# Designing a minibinder against segregation and condensation protein B

The target is segregation and condensation protein B from Erysipelothrix.

Target sequence: MTDFAIIEGILFAFGEEGVDKEQLMLALGIDDEAFNNKIQDYKISLMDSNRGLELVEFGSVYKLITKKELHETISDMLEFNKNRQLSQAALETLAIIAYKQPITRLEIEEIRGVNSDMMCRRLEALDLIQECGRADSVGRPILYEVTNSFMDVFKLTSLKELPEIKIEMLEENNELFK

Starting binder: SDELELLRMAAVFLENQQGARKALKEGRSLAEIKKDLDNLMRYVEKNYSPPVVDYARRRLERLWEEIKAEFRRQQ

Co-folded model of the target and the binder:
Amino acid sequence: MTDFAIIEGILFAFGEEGVDKEQLMLALGIDDEAFNNKIQDYKISLMDSNRGLELVEFGSVYKLITKKELHETISDMLEFNKNRQLSQAALETLAIIAYKQPITRLEIEEIRGVNSDMMCRRLEALDLIQECGRADSVGRPILYEVTNSFMDVFKLTSLKELPEIKIEMLEENNELFK
Amino acid sequence: SDELELLRMAAVFLENQQGARKALKEGRSLAEIKKDLDNLMRYVEKNYSPPVVDYARRRLERLWEEIKAEFRRQQ
């Protein structure tokens, strides 16, 4: 295995933390001058347009990062995943909470017909919903409400601005599904 | 805004899901339920922007498949 492969494997394994110069020198069994030459040659080898990584040094610590040419692609992938994660299911869950709060996860599940545990955790992590108390029923389940961040996303100053969900039907204004 | 209209429309379809399931349990035919869903869709097509209409169409298709499946289970 070449010295470049050893360096690359070690830097990959330590990721964001990186590896100190002295530790790399010990791993390669080489002195300071030999290391400086080897690490510079490795850095140059990564400059090839067919390589997606580059070597950076902060103080005496070395680590691998992605090349700037990839930043737009990576950003697009993150945006695509974010939008997919917040699609129809997230919208429906937010609608239930906004219109029916305070509400428990079980009540949300009854309306949606699917388990909502992970969706509620995700929406909490995004600061779109929050816990607002506990219900008086058996087990004292957590109650949820929407947040100020929700208001910002949907351009509301208060929940009183939520539109009515009643829709005028054709002709006699009859309720659907009598 | 489109975001708020989408939120409202999600709530509308969730309410109509409850209504359609109730109608099915009360013995209304699939044809009657389909007619009510089609009326709702025509109203949405006339009164909302394309992103909202696109959402409503996909949601209605999903709701209709769920209603048909529930009907079969009751057979």

The structures here are computed rather than measured, so read every effect on binding as a prediction.

## Variant 1: N39L

Binder N39, in helix 2, only grazes target M169. Is N39L worth synthesizing for tighter predicted binding?

Prediction: Probably not; binding looks about unchanged, and the starting design remains the current lead. L39 rests against target L176, and binder R28 gains a hydrogen bond to the target's K178 backbone. Pairing leucines is chemically reasonable but brings no clear benefit here.

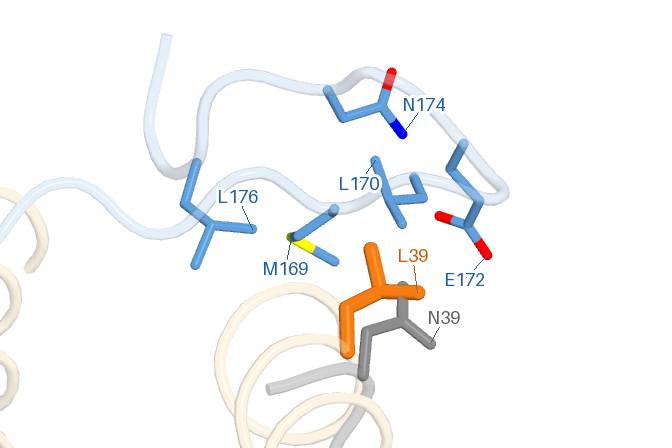
N39L near target M169 and L176, with the old side chain gray, the new one orange and target residues blue. Each close-up shows one of several predicted models, with close polar atoms joined by dashes; some don't hold up in repeat predictions, and the text doesn't count them.

## Variant 2: L7F

Binder L7, in helix 1, nestles among target L91, L94, A95, F150 and F154. How does L7F compare with the current lead?

Prediction: It probably underperforms by a wide margin and is dropped. No reliable bound arrangement emerges. This hydrophobic pocket seems to need leucine's shape, which a rigid aromatic ring cannot copy.

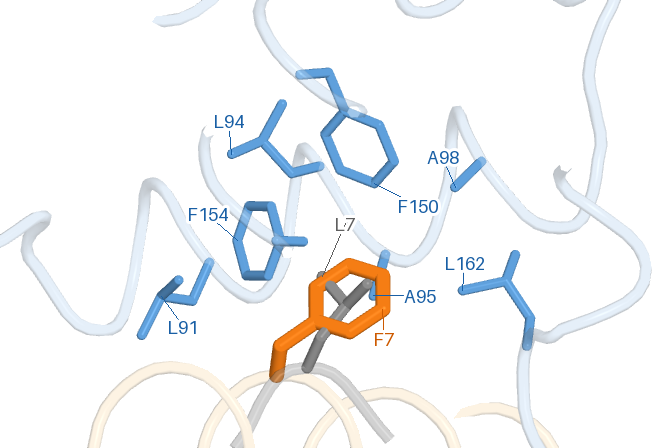
L7F with target L91, L94, A95, F150 and F154.

## Variant 3: E15S

Binder E15, in helix 1, lies against target I165. Is E15S expected to bind worse?

Prediction: Yes, worse, so E15 stays. Serine makes no lasting target contact, although binder R62 gains a hydrogen bond to target Q88. The side chain is probably too short to reach I165.

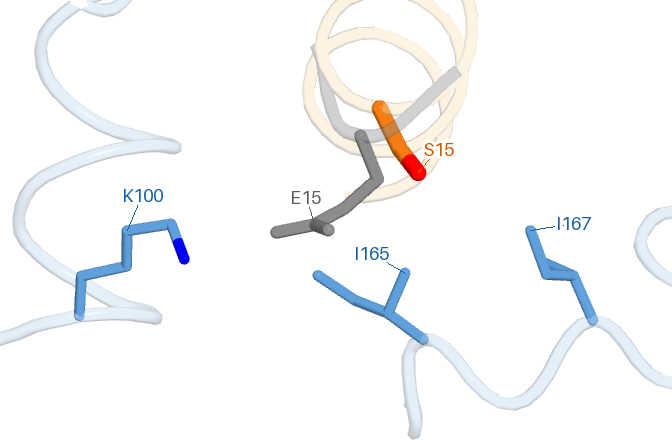
E15S with target K100, I165 and I167.

## Variant 4: L4W

Binder L4, early in helix 1, contacts target loop residues L156 and P163. Is it true that L4W would impair modelled recognition?

Prediction: True, and severely, so L4 stays. The binder can no longer be placed with confidence. Tryptophan is probably too bulky for the space beside these loops.

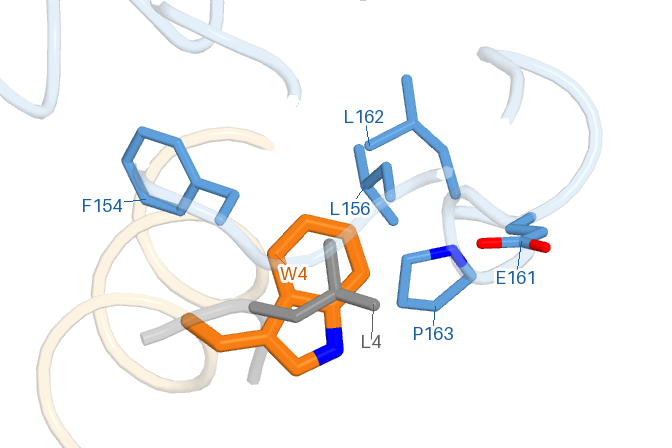
L4W with target L156, L162 and P163.

## Variant 5: D36Y

Binder D36, in helix 2, sits against L176 and F177 in the target's tail. How would D36Y alter engagement?

Prediction: It leaves engagement about unchanged and is not kept. Y36 retains both partners and adds target N173, while binder R28 and R62 pick up contacts. However, binder I33 and L37 lose target F177, so gains and losses may cancel.

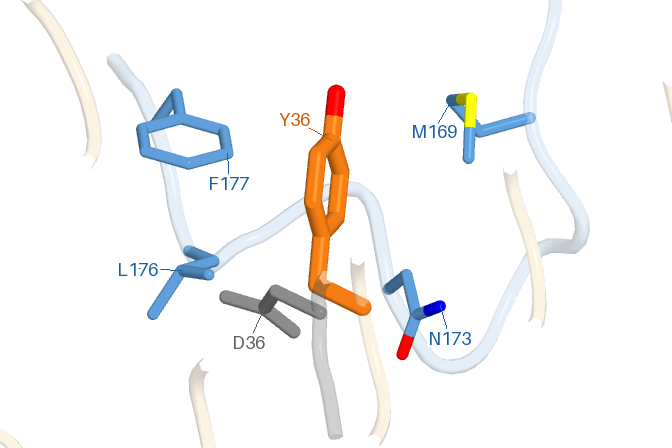
D36Y with target N173, L176 and F177.

## Variant 6: A20R and R28V

Binder A20, in helix 1, contacts target F177, while binder loop residue R28 brushes F177 and K178. Is A20R with R28V worth making for tighter predicted binding?

Prediction: No, it probably binds worse, and both changes are dropped. R20 only skims target L176, V28 has no stable partner, and binder I33 and L37 lose F177. Arginine may crowd the space for that ring, but neither change is tested alone.

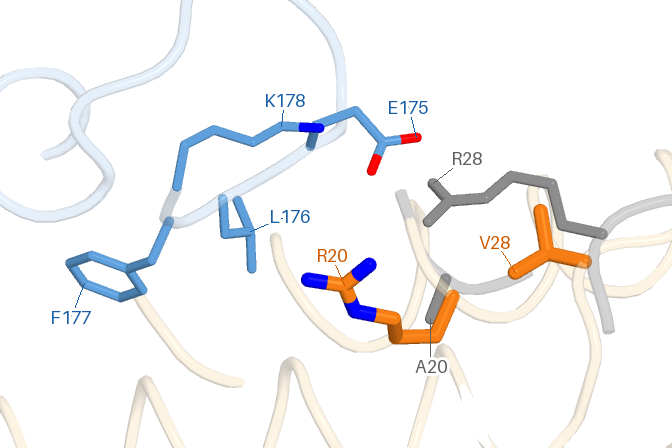
A20R and R28V with target L176, F177 and K178.

## Variant 7: E15R

E15R reverses the charge of the binder glutamate that touches target I165. How does it measure up to the current lead?

Prediction: It probably underperforms and is set aside. R15 makes only glancing contact with target I167. Binder L7 loses target L91, and binder I33 and D36 lose target F177. A positive charge may be less comfortable near the target's lysines, at least in this sequence.

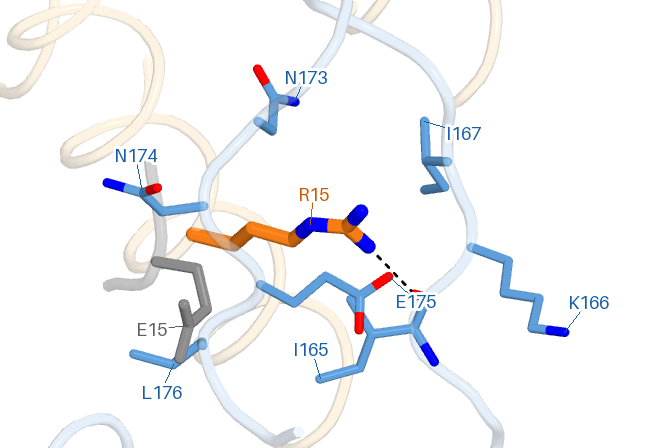
E15R with target I165, K166 and I167.

## Variant 8: S1A and L7I

Binder S1, at the chain's start, lightly touches target F154 and K155; binder L7 occupies the pocket between L91 and F154. Is S1A with L7I expected to bind worse?

Prediction: Yes, much worse, and neither is kept. The model finds no convincing complex. Isoleucine branches closer to the backbone than leucine and may fit poorly. That agrees with L7F, although S1A could contribute.

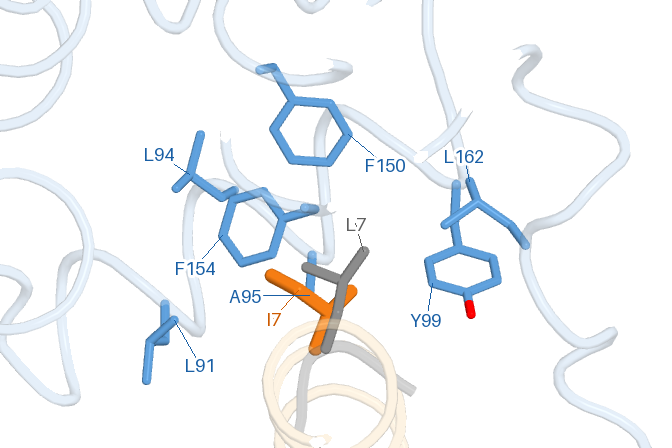
L7I with target L91, L94, A95, F150 and F154.

## Variant 9: A10G

Binder A10, in helix 1, lies against L91 and E92 on a target helix. Would A10G impair modelled recognition?

Prediction: Yes, greatly, so A10 stays. How the binder docks becomes uncertain. Glycine removes the contacting methyl group and tends to destabilize helices; either effect could explain the loss.

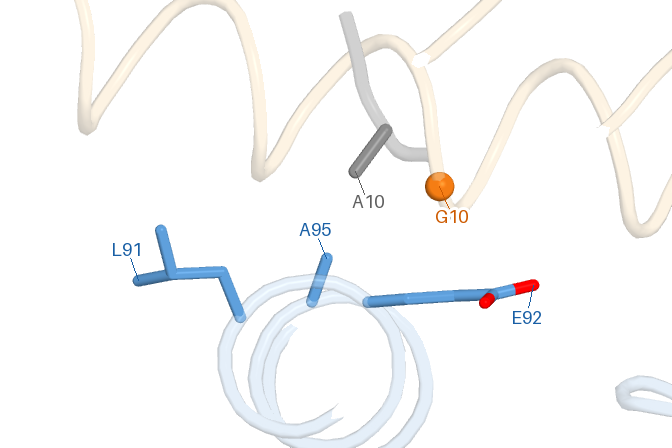
A10G with target L91, E92 and A95.

## Variant 10: R8H

Binder R8, in helix 1, leans on target P163 and hydrogen-bonds to the backbone of E164 and K166. What would R8H do to engagement?

Prediction: It strengthens engagement, and this variant becomes the current lead. H8 keeps P163 and the E164 bond but loses the K166 bond. A compact ring may suit this loop, though the contacts alone do not explain the gain.

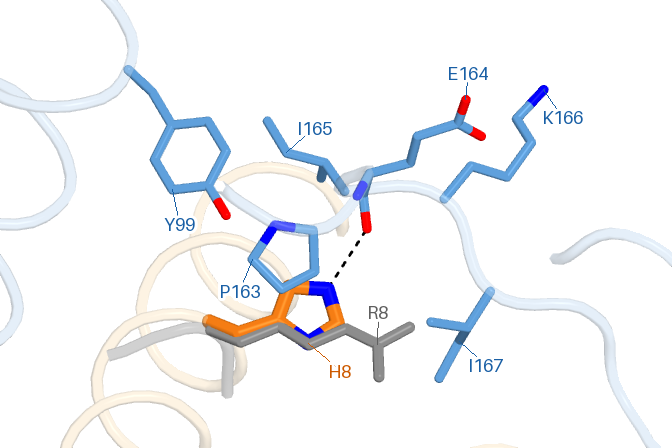
R8H with target P163, E164 and K166.

## Variant 11: E3Q

In the current lead, binder E3 in helix 1 rests on target F154. Is E3Q worth synthesizing for tighter predicted binding?

Prediction: Probably not; binding looks much the same, so E3 stays. The similarly sized glutamine keeps the F154 contact, suggesting that shape matters more than charge here.

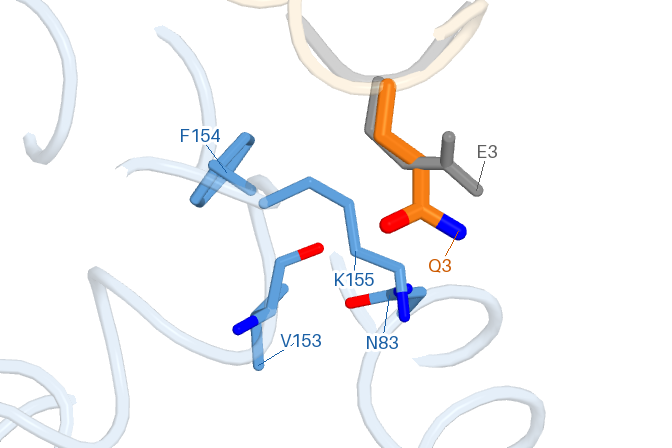
E3Q with target F154 and K155.

## Variant 12: L6G

Binder L6, in helix 1, makes a hydrophobic contact with target L91. How does L6G fare against the current lead?

Prediction: It probably underperforms and is discarded. G6 hardly reaches target Q88 and L91. Binder Y55 gains a hydrogen bond to target E92, but binder H8 loses its backbone bond, A10 its L91 contact and R62 its salt bridge to E92. Removing leucine likely uncovers L91 and loosens the helix.

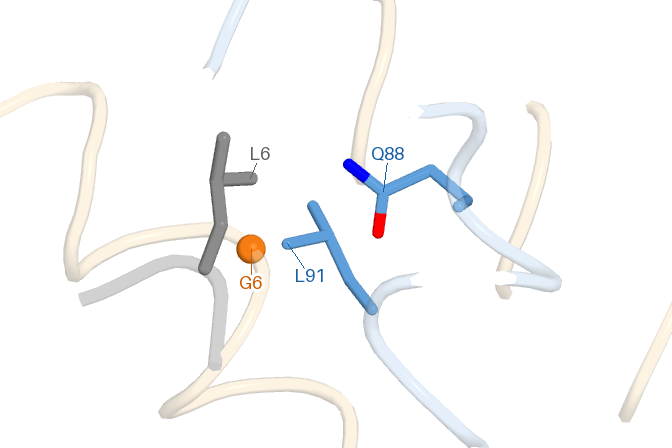
L6G with target Q88 and L91.

## Variant 13: N39L

With H8 in place, binder N39 in helix 2 has no persistent target contact. Is N39L expected to bind worse in this setting?

Prediction: No, better, and the current lead now carries R8H and N39L. L39 again meets target L176. In binder helix 3, Y55 hydrogen-bonds to target E92 and R59 contacts Q88, while R62 loses its salt bridge to E92. The leucine pairing may help, but it also formed in variant 1 without benefit, so its value seems to depend on the surrounding design.

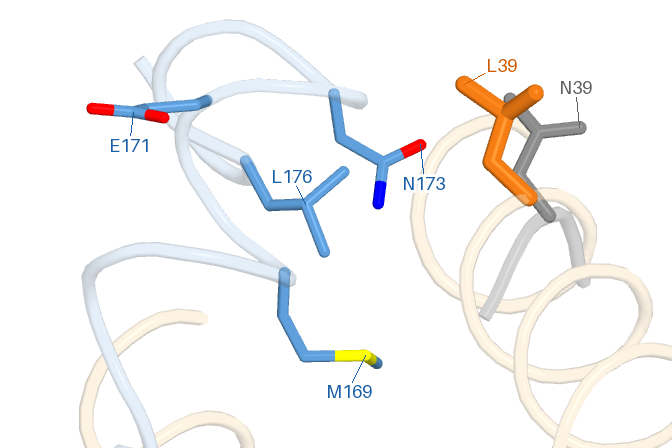
N39L with target M169 and L176.

## Variant 14: E15R and Q17K

In helix 1, binder E15 now forms a salt bridge with target K166, and binder Q17 just touches target I111. Would E15R with Q17K impair modelled recognition?

Prediction: No, recognition stays about steady, and the pair is not adopted. R15 trades the salt bridge for contact with target I165, K17 hydrogen-bonds to the target's R112 backbone, and binder R28 loses target K178. Since E15R alone fares worse in variant 7, either Q17K or the updated lead may offset its cost.

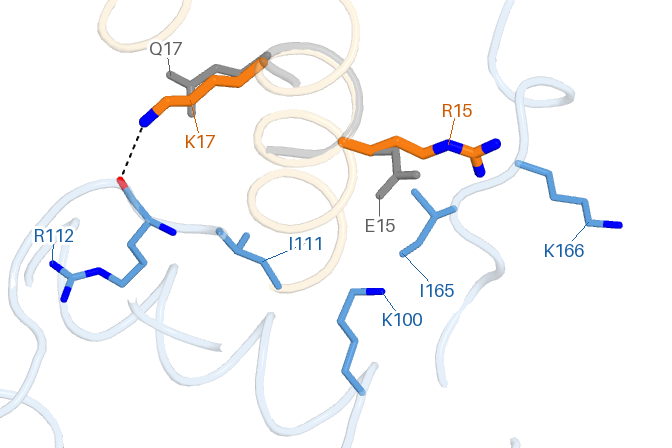
E15R and Q17K with target I111, R112, I165 and K166.

## Variant 15: E15G

E15G removes the binder side chain that pairs with target K166. How would it affect engagement?

Prediction: It weakens engagement, so E15 stays. The binder shifts, and G15 forms a backbone hydrogen bond with target N174. Binder R62 regains its salt bridge, but binder L7, V12 and A20 lose target L91, I165 and F177, respectively. As with serine, lost reach is a likely cause, perhaps compounded by a more flexible helix.

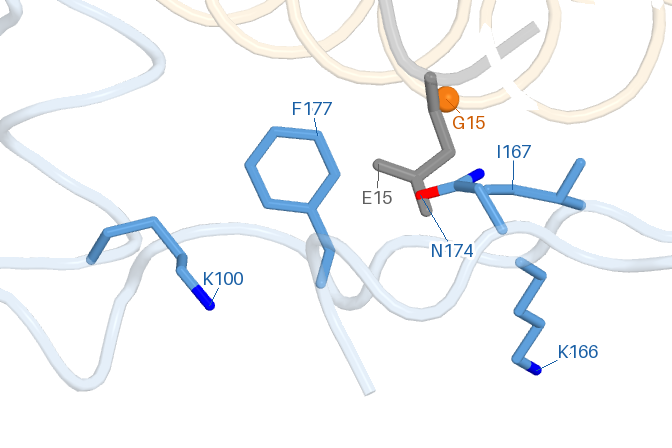
E15G with target K166, N174 and F177.

## Variant 16: L14F and N16T

In helix 1, binder L14 contacts target E92 and I96, and binder N16 contacts target F177. Is L14F with N16T worth making for tighter predicted binding?

Prediction: Yes, likely worth it, and both changes join the current lead. F14 keeps its partners and also reaches target I111, while T16 stays on F177. Binder E15 forms a salt bridge with target K100, Q17 hydrogen-bonds to the I111 backbone, and I33 regains F177. Binder A10, R28 and L39 lose their packing against target L91, K178 and L176, respectively. The larger ring may fill spare hydrophobic space, but neither change can be credited separately.

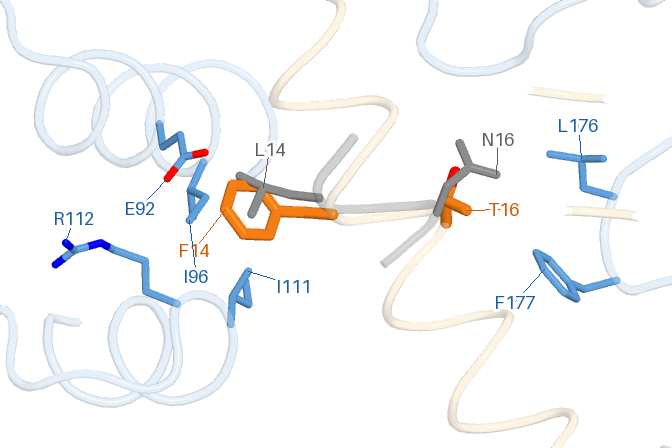
L14F and N16T with target E92, I96, I111 and F177.

## What this target wants from a binder

The best design carries R8H, L14F, N16T and N39L. It is predicted to bind far better than the starting design, with a confidently modelled interface.

Final binder: SDELELLHMAAVFFETQQGARKALKEGRSLAEIKKDLDLLMRYVEKNYSPPVVDYARRRLERLWEEIKAEFRRQQ

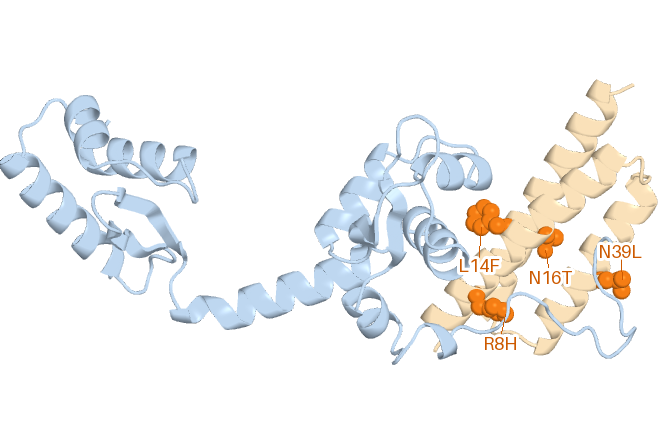
The final complex, with the target pale blue, the binder pale orange and side chains that differ from the start as orange spheres.

The predictions favor a closely fitted binder helix 1. Keep leucine at 7 for the pocket between target L91 and F154, leucine at 4 against target L156 and P163, and L6 and A10 along the target helix bearing L91 and E92. Histidine is preferred to arginine at binder position 8, beside the target's P163 loop. Phenylalanine at 14, reaching target I96 and I111, is favored together with threonine at 16. Glutamate is the best-supported choice at 15, near target I165, K100 and K166.

In the final model, binder T16, A20, A23, I33, D36 and L37 gather around target F177, and polar residues in binder helix 3 meet target Q88 and E92. Leucine at binder position 39 helps once H8 is present, although its direct contact does not persist.

The predictions argue against bulky aromatics at binder positions 4 and 7, glycine at 6, 10 or 15, and serine or a lone arginine substitution at 15. They also disfavor the pairs S1A with L7I and A20R with R28V. Matching the available space appears to matter more than simply adding contacts.